# Questions and answers on a minibinder for a bacterial acetyltransferase

Q: What is the target, and what is the starting design?

A: The target is an acetyltransferase from a Hyphomicrobiaceae bacterium, an enzyme of the kind that transfers acetyl groups; the chain shown may be one domain of it. All structures and binding outcomes described here are computed, and none has been measured.

Target sequence: MPDRPGRNGKVPIPILILGNTSFSEEIADLVSETPEFCVVGFVENLDRQRCESEFLGKPIHWVDTIPELVSSCRFLCGIGTTRRKSYIAQVTSLGAQFATLIHPTSHRSATSTIDAGSILSVNSVLAAHAHVGEHVIINRSVTVGHHTHIGSYTTIGPGVNLAGRCKIGECSYIGIGATIVDGISIGSHTVIGAGSVVVADVPDNVCVVGVPARIVKTGIDGK

Starting binder, 64 residues: SILKILKEAANLIMFRTDRILEENFSFDSDDNSDLSDDEEDELDKLYIAAKKLLEAVEKLEAAS

The two are predicted to dock like this:
Amino acid sequence: MPDRPGRNGKVPIPILILGNTSFSEEIADLVSETPEFCVVGFVENLDRQRCESEFLGKPIHWVDTIPELVSSCRFLCGIGTTRRKSYIAQVTSLGAQFATLIHPTSHRSATSTIDAGSILSVNSVLAAHAHVGEHVIINRSVTVGHHTHIGSYTTIGPGVNLAGRCKIGECSYIGIGATIVDGISIGSHTVIGAGSVVVADVPDNVCVVGVPARIVKTGIDGK
Amino acid sequence: SILKILKEAANLIMFRTDRILEENFSFDSDDNSDLSDDEEDELDKLYIAAKKLLEAVEKLEAAS
């Protein structure tokens, strides 16, 4: 069904996905549920021989060919680690422009924003005045509370509840099912462990776990 | 130049270490199930070292 016209007869925008792994397949599946986009291929930057095969029946393009493709395609990142920032920067320097992927089941307040390259997945919510930076991954069943800001390249795992007026730094990872109470600041390059309940501010470059969350590691750089 | 070589090496290490995590990545758990805690710690150390090298090289380039 990839050649099916989008909403009201419009041709879907072709998408190239950075990566060709299992998470990249999850992103391709998510794209297939949107009317405005269709996946036309994947990008590889490390193992050129992968470009001799297909992934999910689509070509894998070598990264150096991106300048030939940027006028006809938009991009999404299919890498879930917060360290994807370097790959995104590589592709952007070659002229790539990123789409914003919003799943039809999600809800966005009219006063919220979500910037380019970000993904808002199944059944997730952006409340009033929530602001999401570039290249943020918001997985399924996430709530982003009113006036909460999420820094670029951050990954929010499934089922996370962010209360209101939170500030999340860039390149941070919030594990599945974590709860962040209102007014909390979480630093950059920081990891919140699965199921943690964060009731106090968390600095940059640490890992916290537990209920209540406590620092268990320092000097880290995202996940 | 030596700075170009160092920058390329740093980027390669950053990409290769992240590729290992990417290939084992699952949003449904905090667990990279094919990696031990020690292996993850070593990958993190390599990534952080490479990132610091890249930052230093970029500062030297900006100063020249």
């Amino acid at each position: 069904m990839p050649d099916r016209p989008g909403r009201n007869g419009k041709v879907p925008i072709p998408i190239l996905i950075l990566g060709n792994t299992s998470f990249s397949e999850e992103i391709a599946d998510l794209v297939s549920e949107t009317p405005e986009f269709c996946v036309v291929g994947f990008v590889e930057n490390l193992d050129r021989q992968r470009c001799e095969s297909e992934f999910l029946g689509k070509p894998i393009h070598w990264v150096d060919t991106i300048p030939e493709l940027v006028s006809s395609c938009r991009f999404l990142c299919g890498i879930g680690t917060t360290r994807r920032k370097s790959y995104i920067a590589q592709v952007t320097s070659l002229g790539a422009q990123f789409a914003t992927l919003i799943h039809p089941t999600s809800h966005r307040s009219a006063t919220s924003t979500i910037d380019a390259g970000s993904i808002l997945s199944v059944n997730s919510v952006l409340a009033a005045h929530a602001h999401v930076g570039e290249h943020v991954i918001i997985n399924r069943s996430v709530t982003v509370g009113h006036h909460t800001h999420i820094g670029s390249y951050t990954t929010i795992g499934p089922g996370v509840n962010l209360a209101g007026r939170c500030k999340i730094g860039e390149c941070s990872y919030i594990g599945i099912g974590a709860t962040i109470v209102d007014g909390i600041s979480i630093g950059s390059h920081t990891v919140i462990g699965a199921g943690s309940v964060v009731v106090a501010d968390v600095p940059d470059n640490v890992c916290v776990v537990g209920v209540p969350a406590r620092i268990v590691k320092t000097g880290i750089d995202g996940k | 130049s030596i700075l170009k070589i160092l920058k390329e090496a740093a980027n390669l290490i950053m990409f290769r270490t992240d590729r290992i995590l990417e290939e084992n990545f699952s949003f449904d758990s905090d667990d990279n199930s094919d990696l031990s805690d020690d292996e993850e710690d070593e990958l993190d150390k390599l990534y952080i070292a490479a990132k610091k090298l890249l930052e230093a090289v970029e500062k030297l380039e900006a100063a020249s």

Q: How does the starting design sit?

A: Two binder helices joined by a loop lie on the target. On helix 1, Phe15 rests against target Leu46, Ser86, Tyr87 and Gln90. Arg16 and Arg19 face target Asp47, with Arg19 also pairing with Glu44. Asp18 hydrogen-bonds target Thr81, Glu22 reaches Thr21, and Glu23 pairs with Arg50. In the loop, Phe27 sits among target Phe23, Gly80, Thr155 and Tyr173. On helix 2, Asp41, Asp44 and Lys51 form salt bridges with target Lys217, Arg83 and Asp221, while Tyr47 and Ile48 lie nearby. This is the first incumbent.

## 1. F25W + S29D

Q: Both edits fall in the binder's loop. Phe25 lies against target Tyr173, and Ser29 has no steady target contact. What do a larger aromatic and a new negative charge do here?

A: Predicted affinity rises, and both edits are carried into the new incumbent. Trp25 now lies against target Lys223 instead of Tyr173, while Asp29 still touches nothing steadily. Arg16 and Arg19 each lose a hydrogen bond. The broad, flat Trp may cover the Lys223 side chain well, but the pair was tested together.

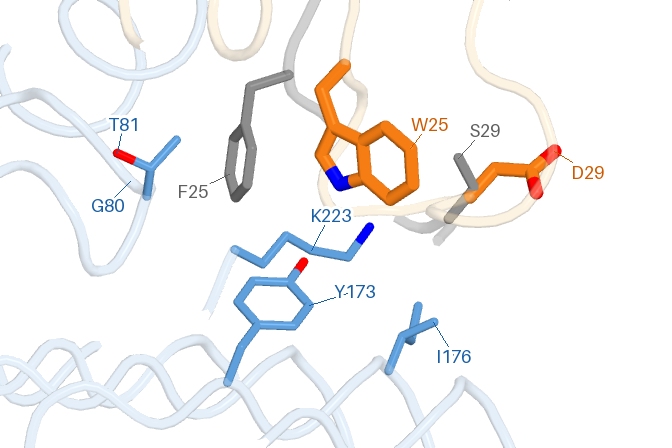
Close-up of F25W and S29D, with the old side chains gray, the new ones orange and target residues Gly80, Thr81, Tyr173, Ile176 and Lys223 blue. In every panel, a dashed line is a polar contact in that particular model; the discussion ignores those that don't recur across predictions.

## 2. F15M + V57A

Q: Phe15, on helix 1, covers target Leu46, Ser86, Tyr87 and Gln90. Val57, on helix 2, has no steady target contact. Can both be changed to these other hydrophobic residues?

A: This candidate is predicted to bind far worse, so the incumbent stays. The model finds no placement it trusts, leaving no new contacts to read. Either edit could be responsible; the contacts don't say which.

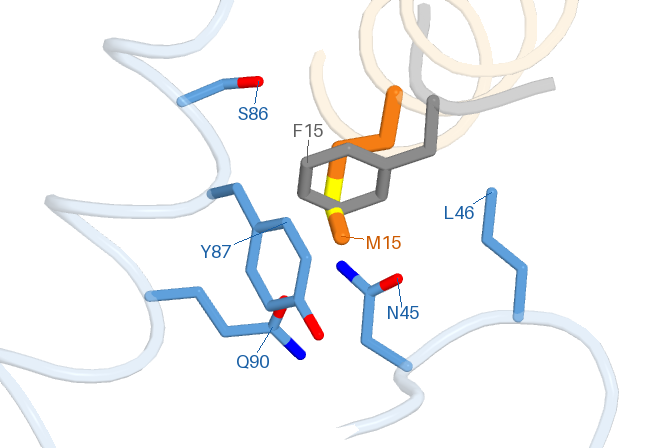
Close-up of F15M beside target residues Asn45, Leu46, Ser86, Tyr87 and Gln90.

## 3. F15L + R19V + E22T + K51F

Q: Phe15 has the contacts just described. Arg19 pairs with target Glu44 and Asp47, Glu22 hydrogen-bonds Thr21 and the backbone of Gly80, and Lys51, on helix 2, pairs with Asp221. What happens when all four change?

A: The set is predicted to be severely damaging, and the incumbent is kept. No reliable pose remains. A likely contributor is lost charge: neither Val19 nor Phe51 can pair with the target's acidic residues.

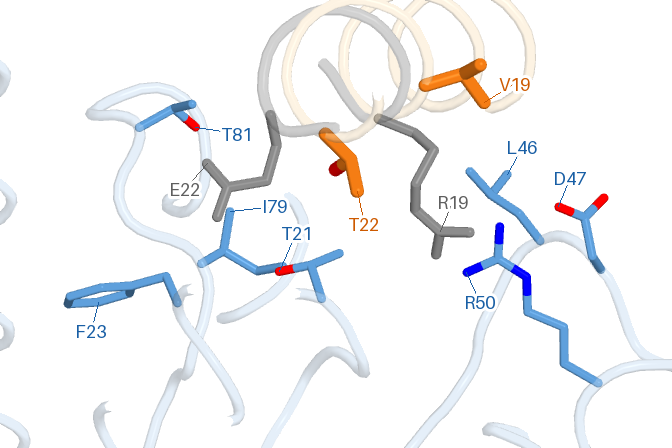
Close-up of E22T and R19V, laid onto the earlier design's pose, with target residues Thr21, Phe23, Leu46, Asp47, Arg50, Ile79 and Thr81.

## 4. N11L + S26D + D28G + D31G

Q: Asn11, on helix 1, and Ser26, in the loop, lack steady target contacts. Asp28 pairs with target Arg140 but sits near the like-charged Glu26, and Asp31 only grazes Ala194. How does this mixed set fare?

A: It is predicted to strengthen binding, and all four edits join the incumbent. Gly28 bonds Arg140 through its own backbone, while Asp26 now sits near target Glu26. Leu21 gains contacts with Thr81 and Lys223, and Phe27 exchanges Thr155 for Thr81. The smaller glycines may let the loop settle more closely, though no single edit can be credited.

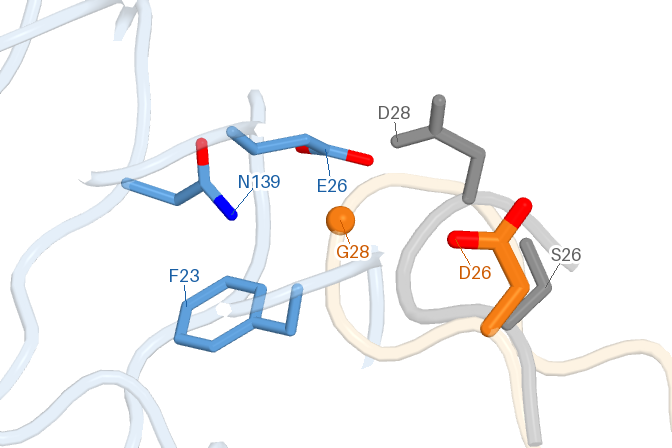
Close-up of D28G and S26D, with the old binder laid onto the new pose and target residues Phe23, Glu26 and Asn139.

## 5. N32G + D37E

Q: Asn32, in the loop, and Asp37, at the start of helix 2, have no steady contact with the target. Does changing them matter?

A: Predicted affinity is essentially unchanged, and the incumbent stands. Gly32 and Glu37 don't engage the target either, which fits the flat result.

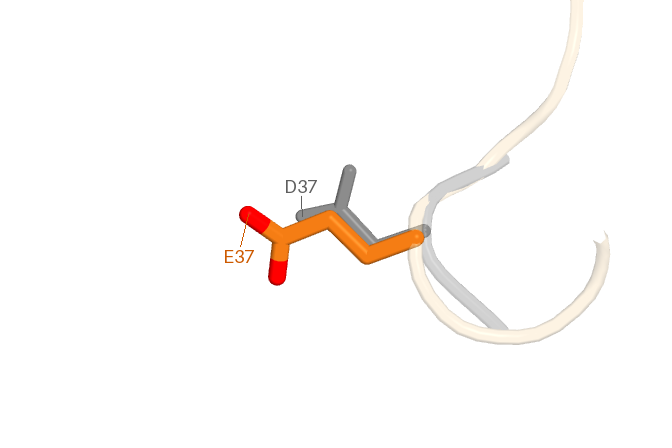
Close-up of D37E, with no target residue close enough to be drawn.

## 6. F15M + W25T

Q: Phe15 still covers target Leu46, Ser86, Tyr87 and Gln90, and Trp25 lies against Lys223. What if both aromatics are replaced?

A: Predicted affinity is higher than the incumbent's, and Met15 and Thr25 are carried forward. Met15 keeps Leu46, Ser86 and Gln90 but leaves Tyr87; Thr25 merely grazes Lys223. Arg16 and Arg19 regain hydrogen bonds to the Leu46 backbone and Asn45, while Glu22 trades Thr21 for the backbone of Thr81. Flexible, hydrophobic Met15 seems able to fill much of Phe15's place, but the gain belongs to the pair.

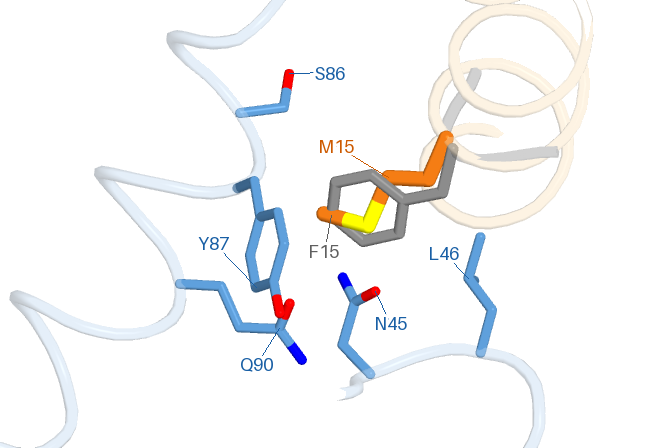
Close-up of F15M with target residues Asn45, Leu46, Ser86, Tyr87 and Gln90.

## 7. D18M + Y47T

Q: Asp18, on helix 1, hydrogen-bonds target Thr81 and lies beside Arg83. Tyr47, on helix 2, rests on Arg83 and Asp221. Can Met and Thr stand in?

A: Predicted affinity falls sharply, so neither edit is kept. The binder has no dependable pose. Met18 lacks the charge and hydrogen-bonding ability of Asp, which probably suits polar Thr81 and basic Arg83 poorly; Tyr47's share is unresolved.

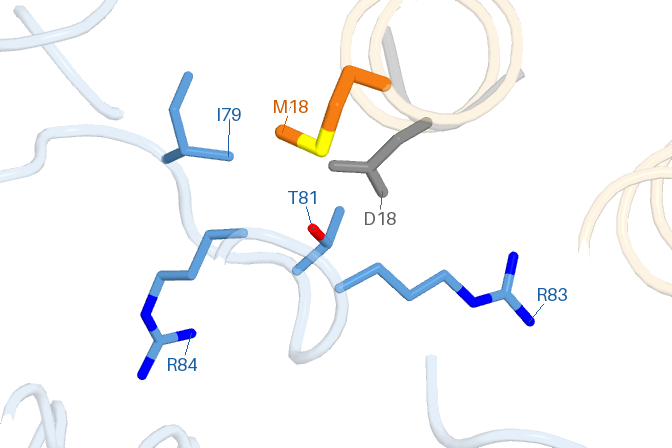
Close-up of D18M, laid onto the earlier design's pose, with target residues Ile79, Thr81, Arg83 and Arg84.

## 8. E23V + D26S + G28H + K51P

Q: Glu23 pairs with target Arg50 and touches Thr21. Asp26 sits near like-charged Glu26, Gly28 bonds Arg140 through its backbone, and Lys51 pairs with Asp221. What follows from changing all four?

A: This candidate is predicted to weaken binding greatly; the incumbent remains. Its placement can't be trusted, so the new contacts are unknown. One plausible cause is the loss of both salt bridges, since Val and Pro carry no side-chain charge.

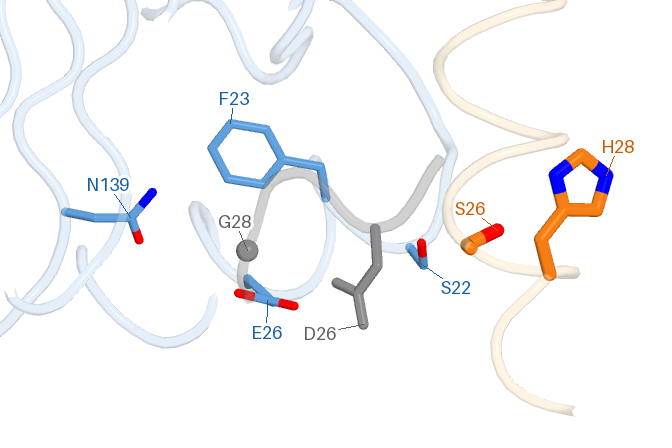
Close-up of G28H and D26S, laid onto the earlier design's pose, with target residues Ser22, Phe23, Glu26 and Asn139.

## 9. M15L + E23A + F27T + E40K

Q: Met15 covers target Leu46, Ser86 and Gln90, and Glu23 pairs with Arg50. Phe27 lies among Phe23, Gly80, Thr81, Tyr173 and Lys223, with a backbone bond to Asn139. Glu40, on helix 2, has no steady contact. Is this set acceptable?

A: No: it is predicted to bind far worse, and the incumbent holds. Leu15 still finds Leu46 and Ser86, plus Tyr87, but Ala23 touches nothing steadily and Thr27 only skims its surroundings. Lys40 stays free. Arg16 and Arg19 also lose their salt bridges to Asp47. Thr27 is probably too small and polar to replace the aromatic ring, though the edits weren't separated.

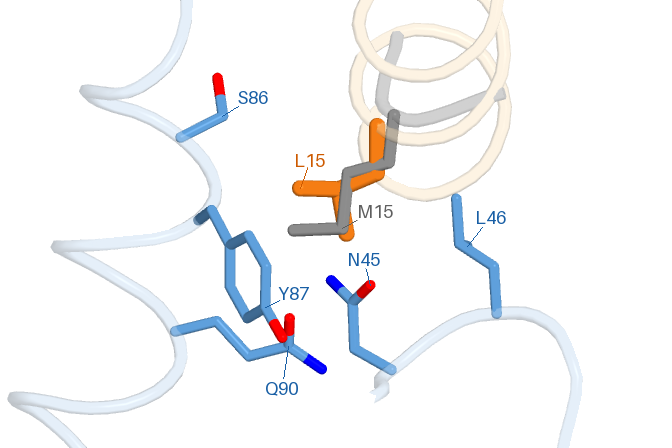
Close-up of M15L with target residues Asn45, Leu46, Ser86, Tyr87 and Gln90.

## 10. E23Q + D26R + D41E + K51H

Q: Glu23, Asp41 and Lys51 form salt bridges with target Arg50, Lys217 and Asp221, while Asp26 sits near Glu26. How much does the exact charge pattern matter?

A: The set is predicted to be highly damaging, and nothing is carried forward. No confident arrangement emerges. Gln23 is neutral and His51 is mostly so near neutral pH, so weaker charge pairing is a reasonable suspicion.

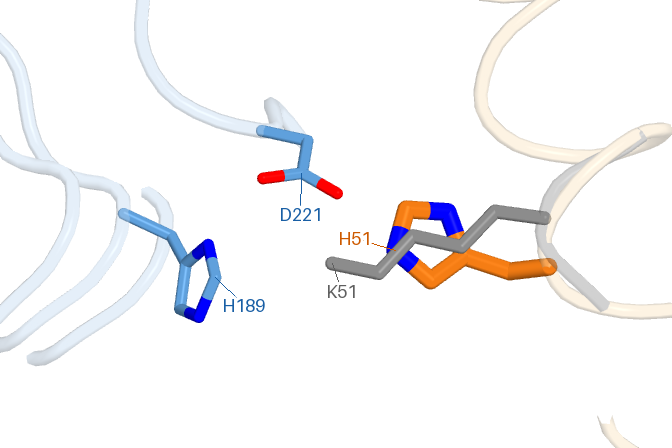
Close-up of K51H, laid onto the earlier design's pose, with target residues His189 and Asp221.

## 11. D29S + S36T

Q: Asp29, in the loop, now forms a salt bridge with target Arg140; Ser36 has no steady contact. Is that salt bridge needed?

A: The pair is predicted to be tolerated, with affinity about level, so the incumbent stays. Ser29 makes only glancing contact with Arg140, Pro158 and Ile176, and Thr36 remains free. Glu22 regains Thr21, which may offset the lost charge pair.

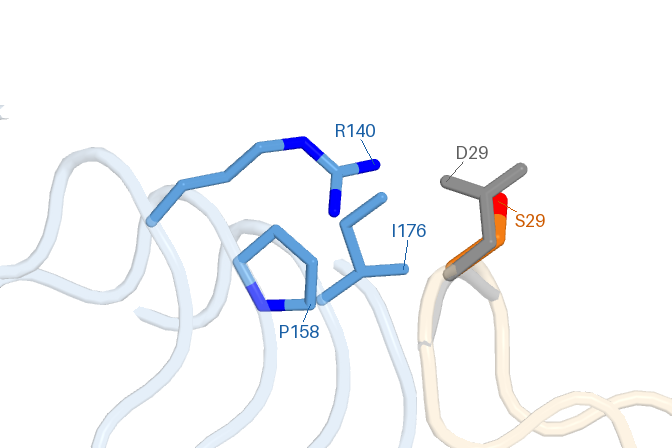
Close-up of D29S with target residues Arg140, Pro158 and Ile176.

## 12. M15F + D29S

Q: Met15 covers target Leu46, Ser86 and Gln90, and Asp29 pairs with Arg140. What happens if Phe returns at 15 alongside Ser29?

A: Predicted affinity barely moves, and the incumbent is retained. Phe15 recovers Tyr87 as well as Met15's contacts, while Ser29 again only brushes the target. Glu22 regains Thr21, but Arg16 loses its bond to the Leu46 backbone. Both hydrophobic side chains appear to suit this patch.

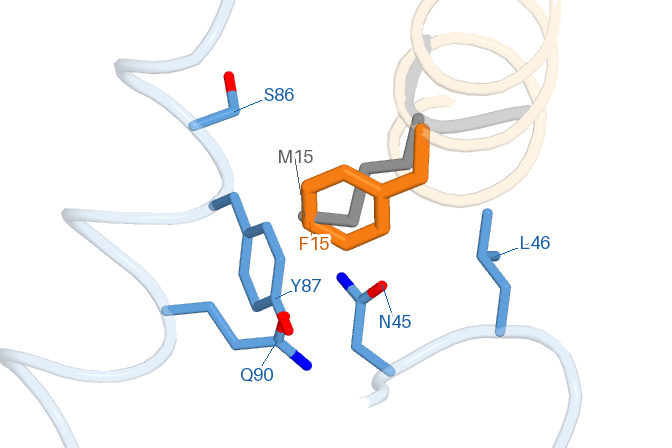
Close-up of M15F with target residues Asn45, Leu46, Ser86, Tyr87 and Gln90.

## 13. D29S + V57A

Q: Asp29 pairs with target Arg140, and Val57, on helix 2, touches nothing steadily. What does this pairing do?

A: Predicted affinity is far lower, so the incumbent survives. Ser29 only grazes Ile176, Ala57 remains without contact, and Glu23 loses Thr21. Because D29S is tolerated in two other pairs, suspicion falls on V57A. The contacts don't explain it; the smaller Ala may weaken the binder's own packing.

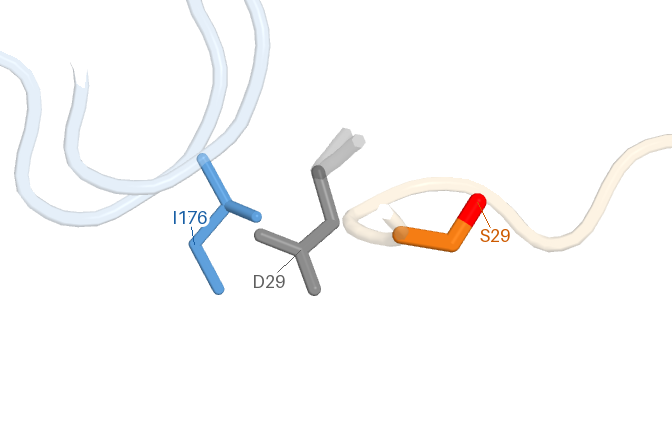
Close-up of D29S, with the old binder laid onto the new pose and target residue Ile176.

## 14. D18W + F27H

Q: Asp18 hydrogen-bonds target Thr81 and neighbors Arg83; Phe27 lies among Phe23, Gly80, Thr81, Tyr173 and Lys223. Can a bulky aromatic and a more polar ring replace them?

A: The pair is predicted to weaken binding severely, leaving the incumbent in place. The binder shifts to a different pose, where Trp18 meets Ile13, Pro14, Ser72, Cys73 and Arg74 and His27 has no steady contact. Large, uncharged Trp18 probably cannot fit Asp18's role, but the two effects are not separable.

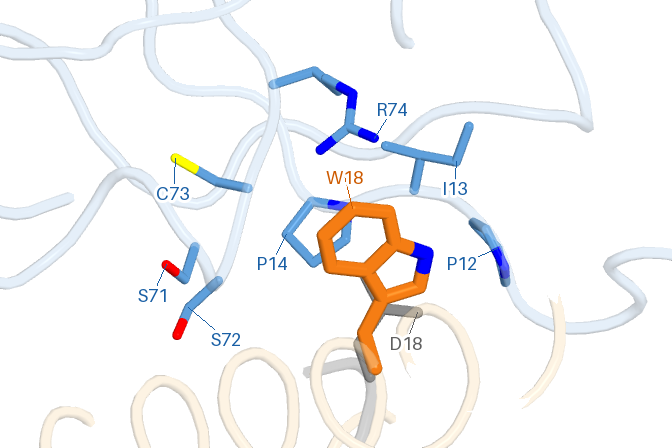
Close-up of D18W, with the old binder laid onto the new pose and target residues Pro12, Ile13, Pro14, Ser71, Ser72, Cys73 and Arg74.

## 15. E22D + F27K + E40R + Y47F

Q: Glu22 touches target Ile79 and Thr81 and hydrogen-bonds the backbone of Gly80 and Thr81. Phe27 has its usual aromatic site, Glu40 is free, and Tyr47 rests on Arg83 and Asp221. Which contacts persist?

A: Predicted affinity drops heavily, and the incumbent is unchanged. Phe47 keeps both of Tyr47's neighbors, and Arg40 stays free, but Asp22 retains only Thr81 and Lys27 has no steady contact. A charged Lys is likely a poor replacement for Phe beside Phe23 and Tyr173.

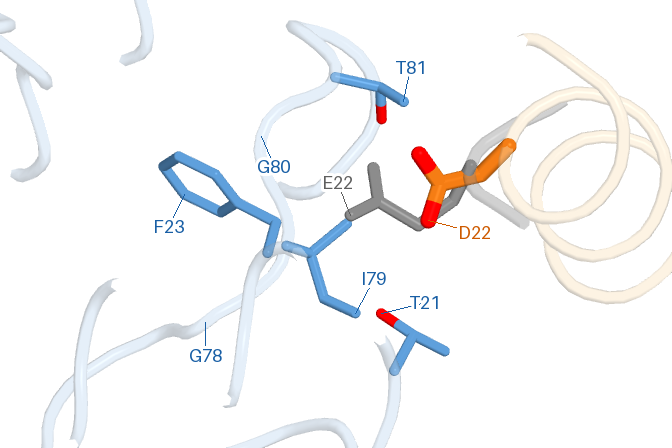
Close-up of E22D with target residues Thr21, Phe23, Gly78, Ile79, Gly80 and Thr81.

## 16. L12Q + D44E

Q: Leu12, on helix 1, only grazes target Leu46. Asp44, on helix 2, pairs with Arg83. What does a longer acid at 44 offer?

A: The edits are predicted to be neutral overall, so the incumbent is kept. Gln12 still grazes Leu46. Glu44 holds Arg83 and adds Lys217, Ile220 and the backbone of Asp221, but Arg16 and Arg19 lose their salt bridges to Asp47. Those gains and losses may cancel.

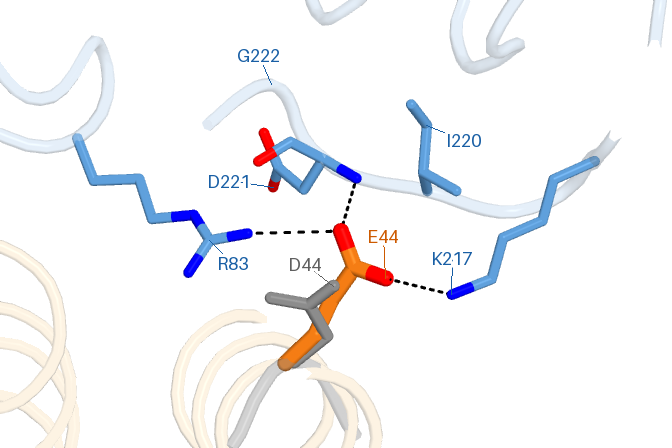
Close-up of D44E with target residues Arg83, Lys217, Ile220, Asp221 and Gly222.

## The final design

Q: Which design finishes as the overall best?

A: The incumbent set by F15M + W25T does. Relative to the start it carries N11L, F15M, F25T, S26D, D28G, S29D and D31G, and its predicted affinity is far higher.

Final binder: SILKILKEAALLIMMRTDRILEENTDFGDDGNSDLSDDEEDELDKLYIAAKKLLEAVEKLEAAS

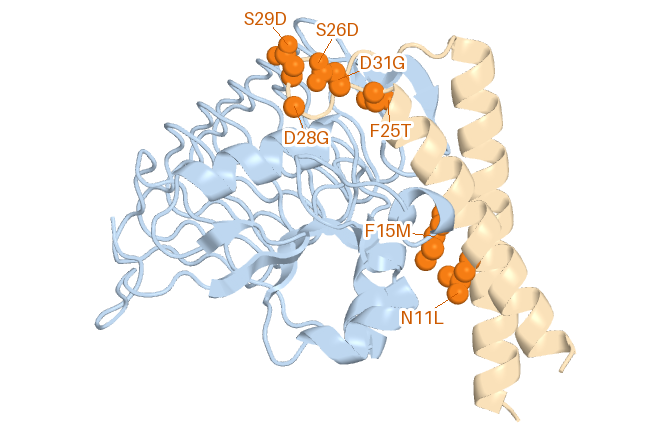
The whole final complex, with the target pale blue, the binder pale orange and the side chains that differ from the start shown as orange spheres.

## What this target wants from a binder

Q: Which positions carry the interface, and what does each need?

A: The predictions favor a hydrophobic side chain at 15 against target Leu46 and Ser86; Met and Phe perform alike, while Leu appears only in failing sets. They favor Phe at 27: Thr, His and Lys all lose most or all of its contacts, always alongside other edits. Acids suit 18, 22 and 23, near target Thr81, Gly80 and Arg50, and basic residues suit 19 and 51, facing acidic target residues. Every replacement tried at these five positions sits in a far weaker set, so the pattern is consistent but not isolated. At 44, either acid is acceptable.

Q: What should be avoided, and where is there freedom?

A: Avoid stripping charge from several salt-bridging positions at once, and avoid V57A, which appears in two sharply weakened pairs despite lying away from the target. Tyr47 is best kept, though its own importance is unproven. Positions 12, 29, 32, 36 and 37 tolerate the changes tried. More contacts alone don't guarantee a better prediction: Phe15 and Glu44 both add some without a gain.